# Reshaping a minibinder for a Streptomyces integrase

The surface our binder covers is largely hydrophobic: leucine-rich helices, strands bearing phenylalanines, and loops with scattered charges. It belongs to a site-specific integrase from an unclassified Streptomyces, and may represent just one domain.

Target sequence: MPYFFTSSSHLVRNQRALGKLGFDVSQLLSGPAILPEGTPFFVDEDMRPVEPMCSYFFDLARHVGSESLRDYAYDLMGLEDFLAQVLDPPTDLLSATEADLVAFRRWRTQLAPVPVGPATWRRNRTAINGFYDWAVGAGLLGPV

The starting binder, 79 residues with three helices: MSEEKKEEIKKKIELVEEKFAEFLRKFFSSGGKAVVDEDDLKELFKLVKDVFKHSDDPEITNIFKMQVQFIVSLIDFKQ

This is the structural model for those sequences.
Amino acid sequence: MPYFFTSSSHLVRNQRALGKLGFDVSQLLSGPAILPEGTPFFVDEDMRPVEPMCSYFFDLARHVGSESLRDYAYDLMGLEDFLAQVLDPPTDLLSATEADLVAFRRWRTQLAPVPVGPATWRRNRTAINGFYDWAVGAGLLGPV
Amino acid sequence: MSEEKKEEIKKKIELVEEKFAEFLRKFFSSGGKAVVDEDDLKELFKLVKDVFKHSDDPEITNIFKMQVQFIVSLIDFKQ
């Protein structure tokens, strides 16, 4: 799954350059939707936004620094890849059960080709818990 | 809002998403260098503004604001 990170310095510079060409994008960029530096953006093979990942990181970027955003992005991509490519039958983030998440922990810490240690798993778990707490609060999932 | 109006807005949203995808495909095929076609950018931003005039659904407008910021941040624009 391709992904990109925003650059707020490029945004400001390019907004000025576009203005000189007659493009006034300020109305499209104004308000609380301005993304901080290092916000990840996810697309599929057709270059379409991948939900719920894009919406989650749009909200998360308001609460965490750019270094944490990158780590959370990698952790959640690892879970999504497991659910889609390792789990049988395959599933996705919003359809995954508690049993599927337990299977991911076993995979990530024991069965994967390069298992992770306890500290790395703890960071994975924090990112995963944060996503599912958000998804419940956003009405995408029912309470657990 | 009439069903004809709801369907019209839905088509505009899909066209915006298609234009974003076309831009990103061009960006990747160029090896990550932004290829700026002024007419394509004008059309994209005009379509996005048109959606904002006819819809105030925050889930739609926030996603398009995010995509606009993303695309503008990728342009290596040296005019």

Every structure and binding effect here is a model's presumably reasonable guess, and nothing has been measured. Each round mutates the best design so far, the incumbent, and only improvements are carried forward. Mutated residues are always the binder's, and the partners they touch are the target's.

## Round 1: V72L

V72, in helix 3, rests against target L11, N14 and L18, and its backbone hydrogen-bonds to N14. Quick question: does V72L improve binding?

Result: Yes, predicted binding goes up, and V72L is kept. Leucine retains L11 and the hydrogen bond and reaches L29, while binder S73 gains a hydrogen bond to S7. The larger side chain probably fills this leucine-lined patch better.

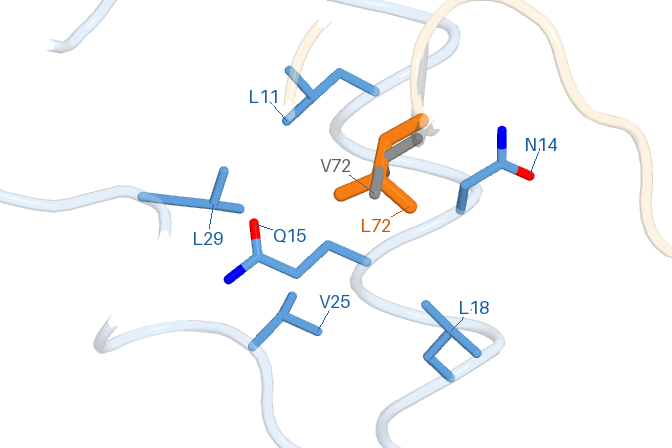
V72L (old side chain gray, new orange) among target L11, N14, L18 and L29 (blue). Only one of the repeated predictions is pictured each time, with dashes for its possible hydrogen bonds; the text counts only contacts that most of the models share.

## Round 2: E18M and F70K

E18, in helix 1, forms a salt bridge with target R48. F70, in helix 3, nestles among F4, T6, L35, P40 and F41. Say we make both mutations: gain, loss, or no real change?

Result: A predicted loss. The model cannot place the binder reliably. Burying lysine's charge in a hydrophobic pocket is a plausible cause, though E18M may contribute.

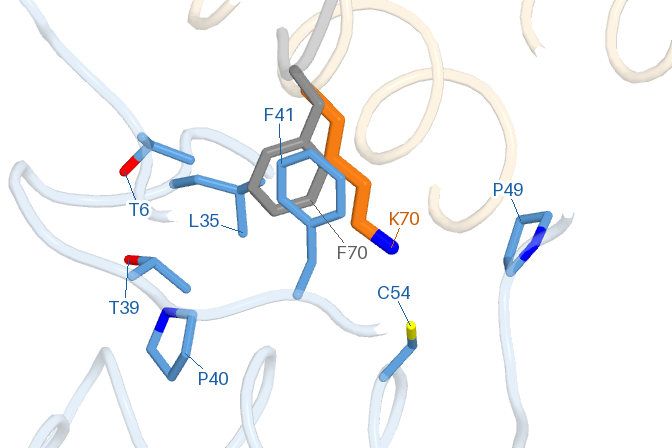
F70K with target T6, L35, P40 and F41.

## Round 3: E18S and I75F

E18 pairs with target R48, while loop residue I75 touches N14 and bonds to it through the backbone. Should this variant bind well enough to replace the incumbent?

Result: No, it should bind worse. Serine only grazes R48, which pairs with binder E14 instead, and F75 makes backbone hydrogen bonds to H10 and N14. Either mutation could be responsible.

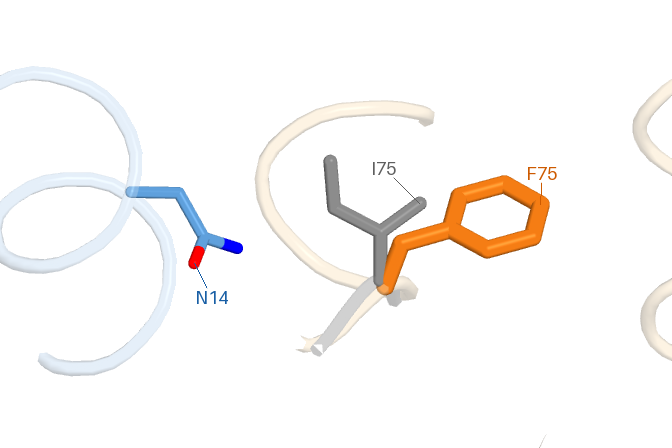
I75F beside target N14.

## Round 4: K42I

K42, in helix 2, leans on target F23. In what direction, if any, would isoleucine move binding?

Result: Upward, in the prediction, so K42I joins the incumbent. Isoleucine touches L18 and L21 as well as F23. This greasy patch likely prefers a branched hydrocarbon to a charged side chain.

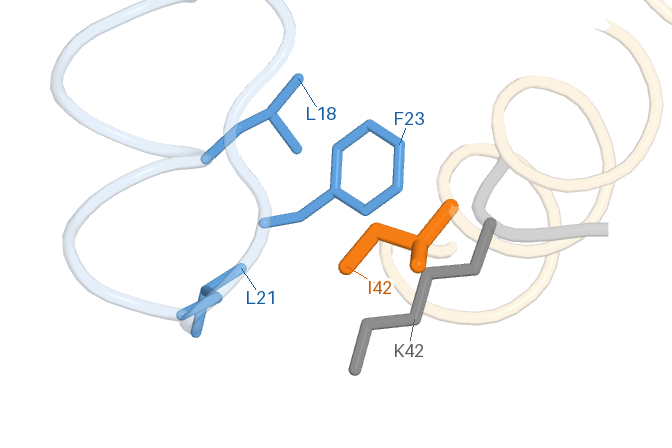
K42I with target L18, L21 and F23.

## Round 5: I63V

I63, in helix 3, contacts target F41 and P49. In the model, does valine tighten or loosen the complex?

Result: Neither, so the incumbent stays. Valine merely brushes P49 and E51, suggesting that isoleucine's extra carbon contributes little.

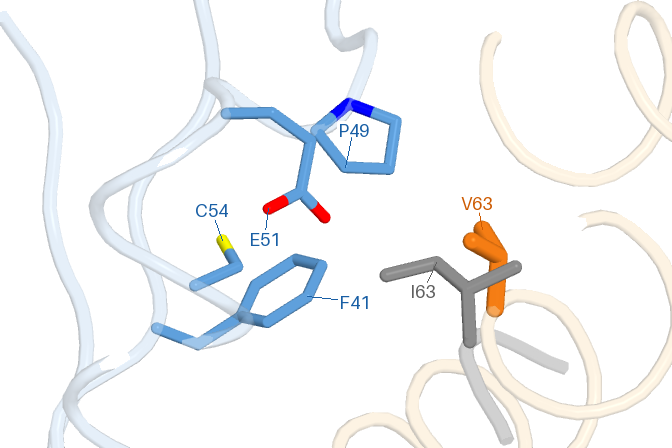
I63V with target F41, P49 and E51.

## Round 6: E17Y, K46R and F52L

E17, in helix 1, grazes target R48. In helix 2, K46 meets F23 and F52 meets L28. What do these mutations do to the strength of the complex?

Result: Nothing notable is predicted. Tyrosine lies against R48 and P49, arginine keeps F23, and leucine scarcely reaches L28. Small gains and losses may cancel.

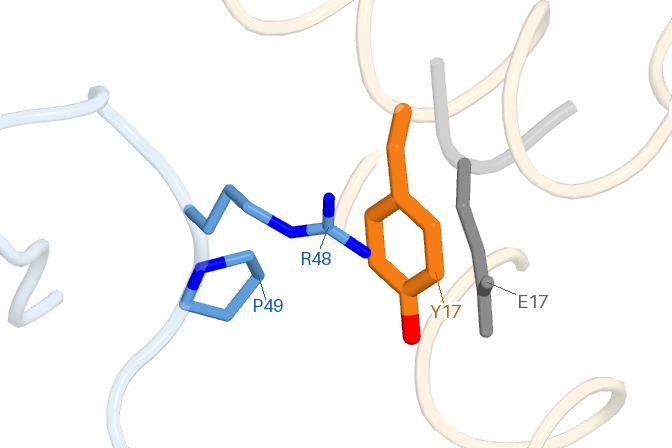
E17Y with target R48 and P49.

## Round 7: I42N, K49Y and Q67M

I42 touches target L18, L21 and F23. K49, also in helix 2, contacts F23, Q27, L28 and the D24 backbone. Q67, in helix 3, meets F41 and P49. Does this trio improve binding?

Result: No, predicted binding is far worse. Asparagine keeps only F23, tyrosine loses F23, and methionine retains both partners. A polar residue at 42 plausibly undoes the earlier gain, but its effect is not isolated.

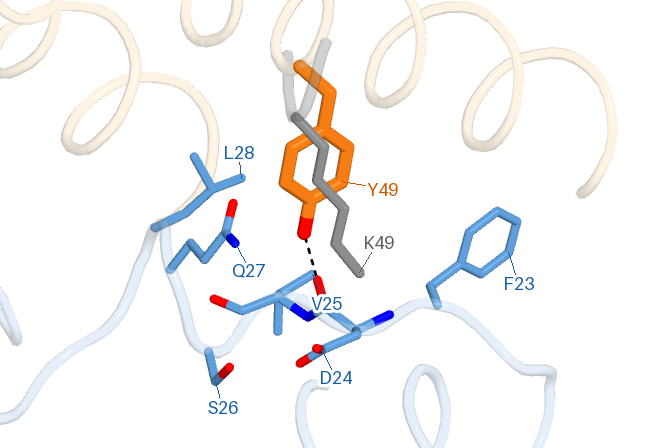
K49Y with target F23, D24, Q27 and L28.

## Round 8: Q67W and F77H

Q67 rests on target F41 and P49, and strand residue F77 on N14, A17 and L18. Suppose we swap both: gain, loss, or no real change?

Result: No real change in predicted binding. Tryptophan keeps the same partners, while histidine gives up L18 and hydrogen-bonds to N14, perhaps an even trade.

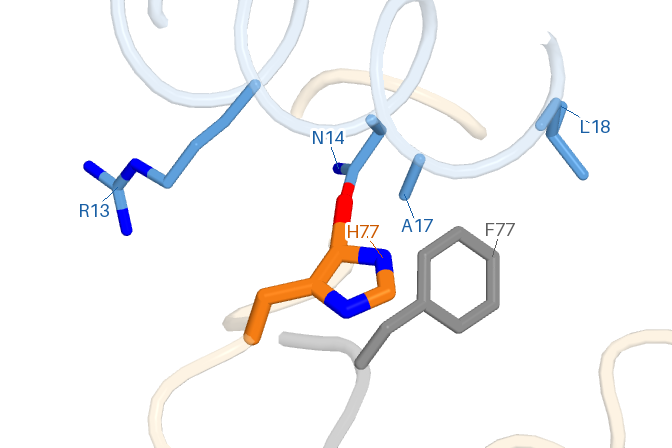
F77H with target N14, A17 and L18.

## Round 9: M66L

M66, in helix 3, lies among target L35, F41, C54 and F58. If we are choosing designs to keep, how should M66L compare?

Result: It should bind worse than the incumbent. Leucine loses C54, and binder I63 loses F41, although these small shifts do not clearly explain the decline.

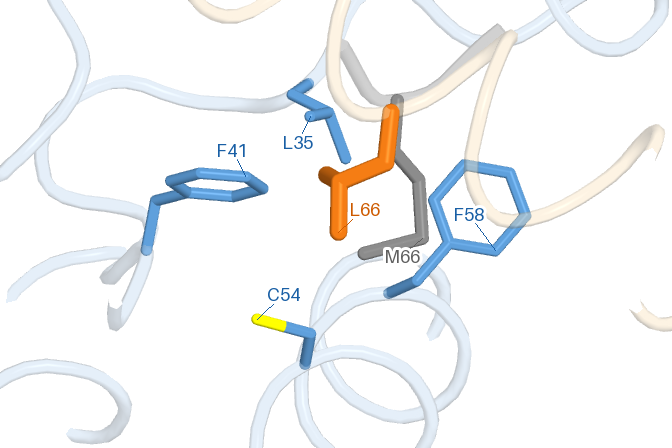
M66L with target L35, F41, C54 and F58.

## Round 10: R25V and V68L

R25, in helix 1, hydrogen-bonds to the target's D46 backbone, touches M47 and sits near the like-charged R48. V68, in helix 3, touches L28. Which way, if any, would the pair move binding?

Result: Downward, in the model. L68 adds L29, but V25 keeps only M47, and binder E18 loses its salt bridge. The lost polar contacts may matter, though neither mutation is tested alone.

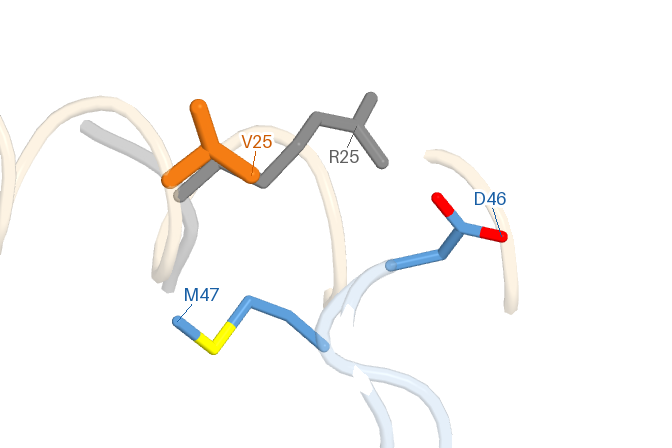
R25V with target D46 and M47.

## Round 11: E38K

E38, in helix 2, rests against target L21. Does reversing its charge tighten or loosen the modelled complex?

Result: Neither. Lysine also touches L21, so the sign of the charge seems unimportant here.

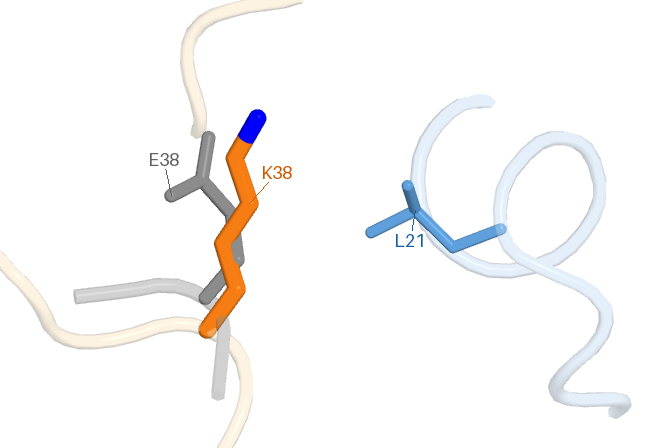
E38K beside target L21.

## Round 12: A21S and K46R

A21, in helix 1, contacts target M47 and R48, and K46 contacts F23. What does this pair do to the complex's strength?

Result: Nothing notable, by prediction. Serine exchanges its packing for a hydrogen bond to the D46 backbone, which may compensate, and arginine stays on F23.

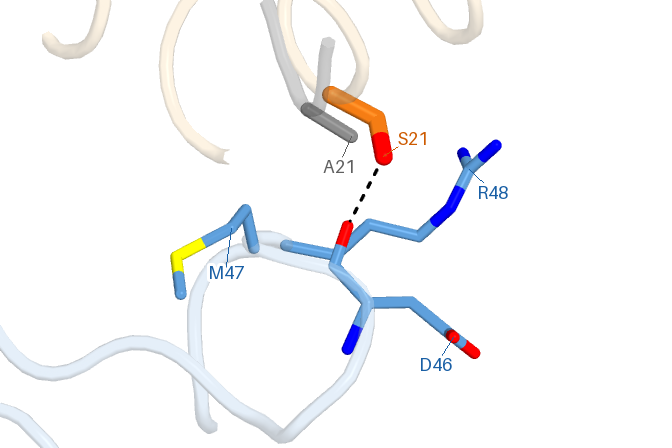
A21S with target D46, M47 and R48.

## Round 13: M66I, Q67S and F77I

M66 touches target L35, F41, C54 and F58. Q67 meets F41 and P49, and F77 meets N14, A17 and L18. Do these three mutations improve binding?

Result: Yes, predicted binding rises, and all three are kept. Yet I66 retains only F58, S67 skims P49, and I77 retains only N14. Meanwhile binder E17, F27 and F28 gain contacts with R48, F4 and P2, respectively. Helix 1 may be settling better, but the local contacts do not explain the gain.

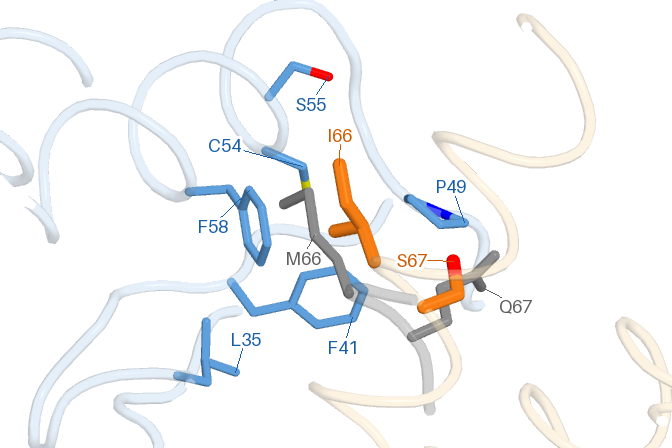
M66I and Q67S with target F41, P49, C54 and F58.

## Round 14: E38V

E38 still leans on target L21. Say we put valine there: gain, loss, or no real change?

Result: A large predicted loss. Valine keeps L21, though binder I42 loses it. Since lysine is tolerated, this position may need a long, polar, helix-friendly side chain, whereas valine is short and branches next to the backbone.

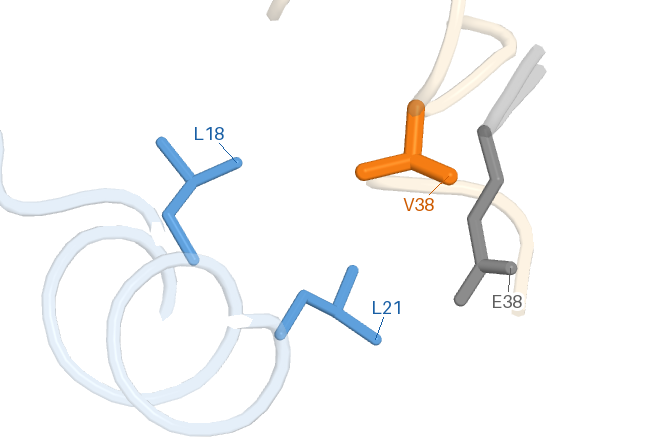
E38V with target L18 and L21.

## Round 15: F70Y, L72Q and I75L

F70 fills the pocket around target F41, L72 contacts L11, N14, L18 and V25, and the I75 backbone bonds to N14. On expected binding, is this variant one to keep?

Result: No, it should bind far worse. No trustworthy arrangement emerges, so we have no contacts to read. Adding polar groups at two hydrophobic sites is a reasonable suspect.

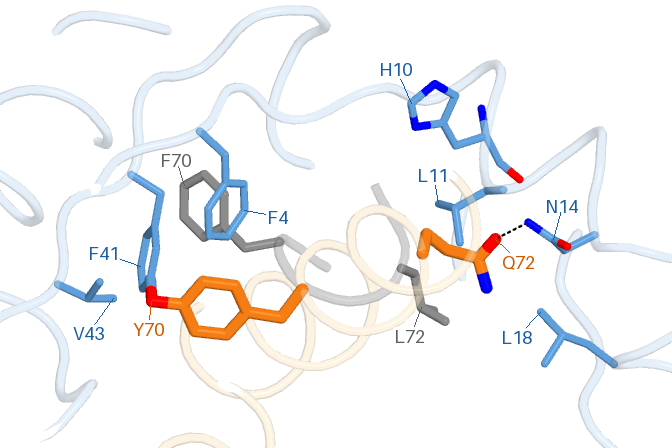
F70Y and L72Q with target F4, L11, N14, L18 and F41.

## Round 16: I75E

I75 holds target N14 through a backbone hydrogen bond. In what direction, if any, would glutamate move binding?

Result: Sharply downward, the model predicts. The hydrogen bond survives, while helix 1 loses contacts with F4, M47 and R48. The local contact explains little; perhaps the loop needs a hydrophobic side chain to hold its shape.

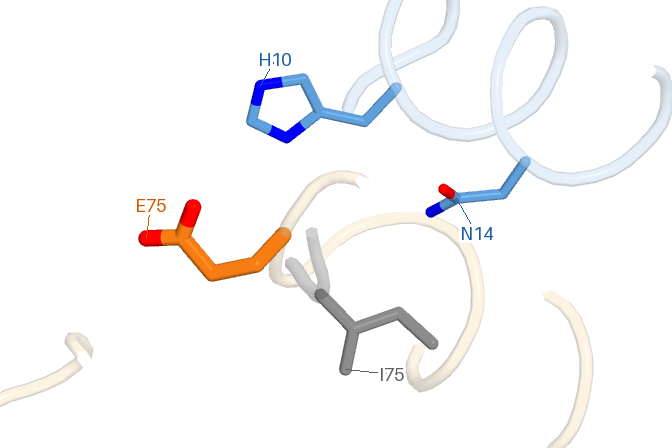
I75E with target H10 and N14.

## Round 17: S29E and D76T

S29, in helix 1, has no lasting target contact, and strand residue D76 hydrogen-bonds to target H10. In the model, does this pair tighten or loosen the complex?

Result: It tightens the modelled complex, and both are kept. E29 finds no regular partner and T76 only brushes H10, while binder E17 gains P49 and F70 gains F58. Glutamate suits helices and threonine suits strands, so the benefit may be indirect.

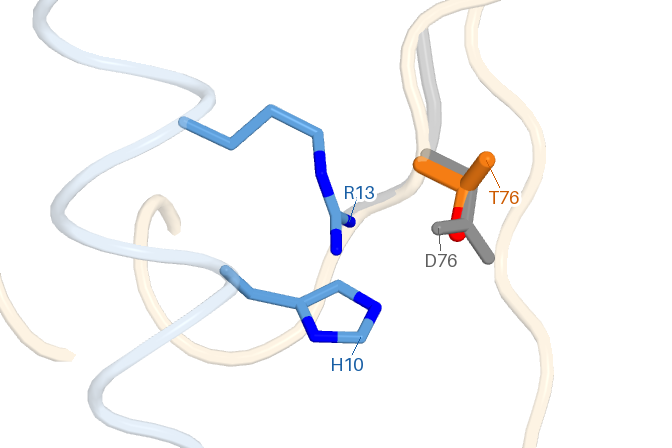
D76T with target H10 and R13.

## Round 18: F27L and V48M

F27, in helix 1, lies against target F4, and V48, in helix 2, grazes L28. What do these mutations do to binding strength?

Result: They are predicted to weaken it greatly. Both keep their partners, though binder E14 loses its salt bridge to R48. Losing an aromatic pairing with F4 may hurt, as may methionine's extra length.

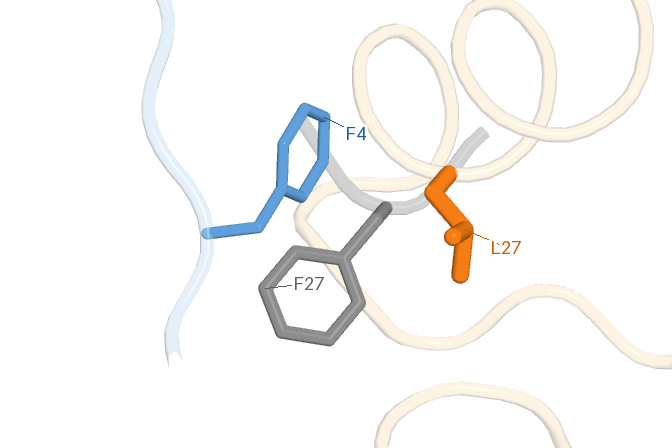
F27L beside target F4.

## Round 19: L24M, K46R and F70V

L24, in helix 1, touches target F4, F41 and M47, and K46 touches F23. F70 contacts T6, L35, T39, P40, F41 and F58. Does this combination improve binding?

Result: No, predicted binding is worse. Methionine keeps its partners and arginine skims F23, but valine reaches only F41. An underfilled pocket is the likeliest explanation, though F70V is not tested alone.

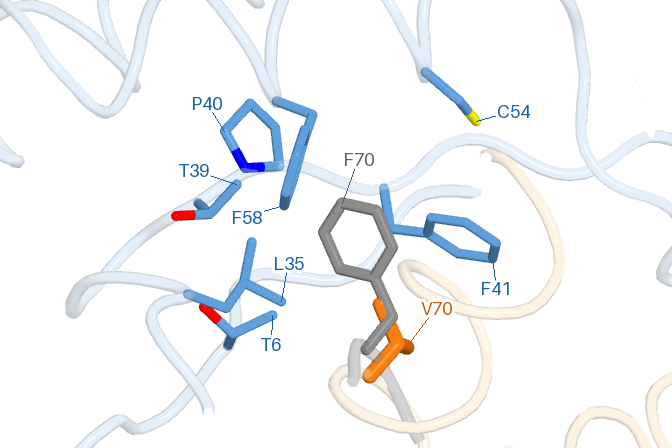
F70V with target T6, L35, P40, F41 and F58.

## What this target wants

The best design carries V72L, K42I, M66I, Q67S, F77I, S29E and D76T, and is predicted to bind far better than the start, with a confidently modelled interface.

Final sequence: MSEEKKEEIKKKIELVEEKFAEFLRKFFESGGKAVVDEDDLIELFKLVKDVFKHSDDPEITNIFKISVQFILSLITIKQ

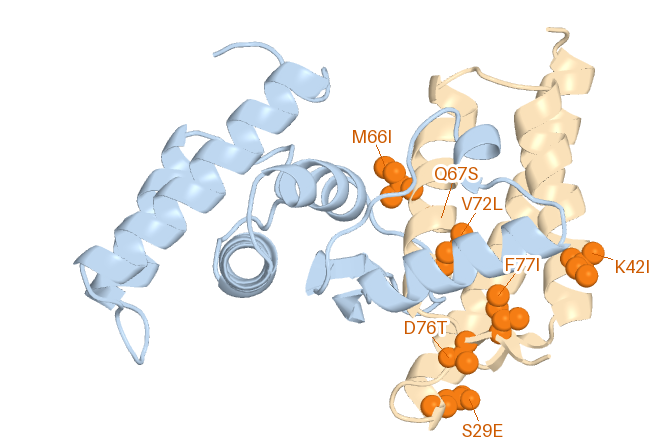
The final complex, with the target pale blue, the binder pale orange and the mutated side chains as orange spheres.

The predictions favor hydrophobic side chains against the target's helices: leucine at binder position 72, near L11 and L18, and isoleucine at 42, against L21 and F23. Each helps on its own, whereas the other retained mutations help only as tested, in groups.

They also favor keeping F70 in the pocket around target F41, although every replacement there comes with other mutations. Binder L24, F27 and F28 cover the target's F4 and M47 patch, and backbone hydrogen bonds from positions 72, 73 and 75 hold N14 and S7.

Finally, the predictions favor a long, charged residue at 38 and isoleucine at 75. They argue against valine at 38, glutamate at 75 and leucine at 66 and, less directly, against small or polar residues at 70 and polar ones at 42 or 72.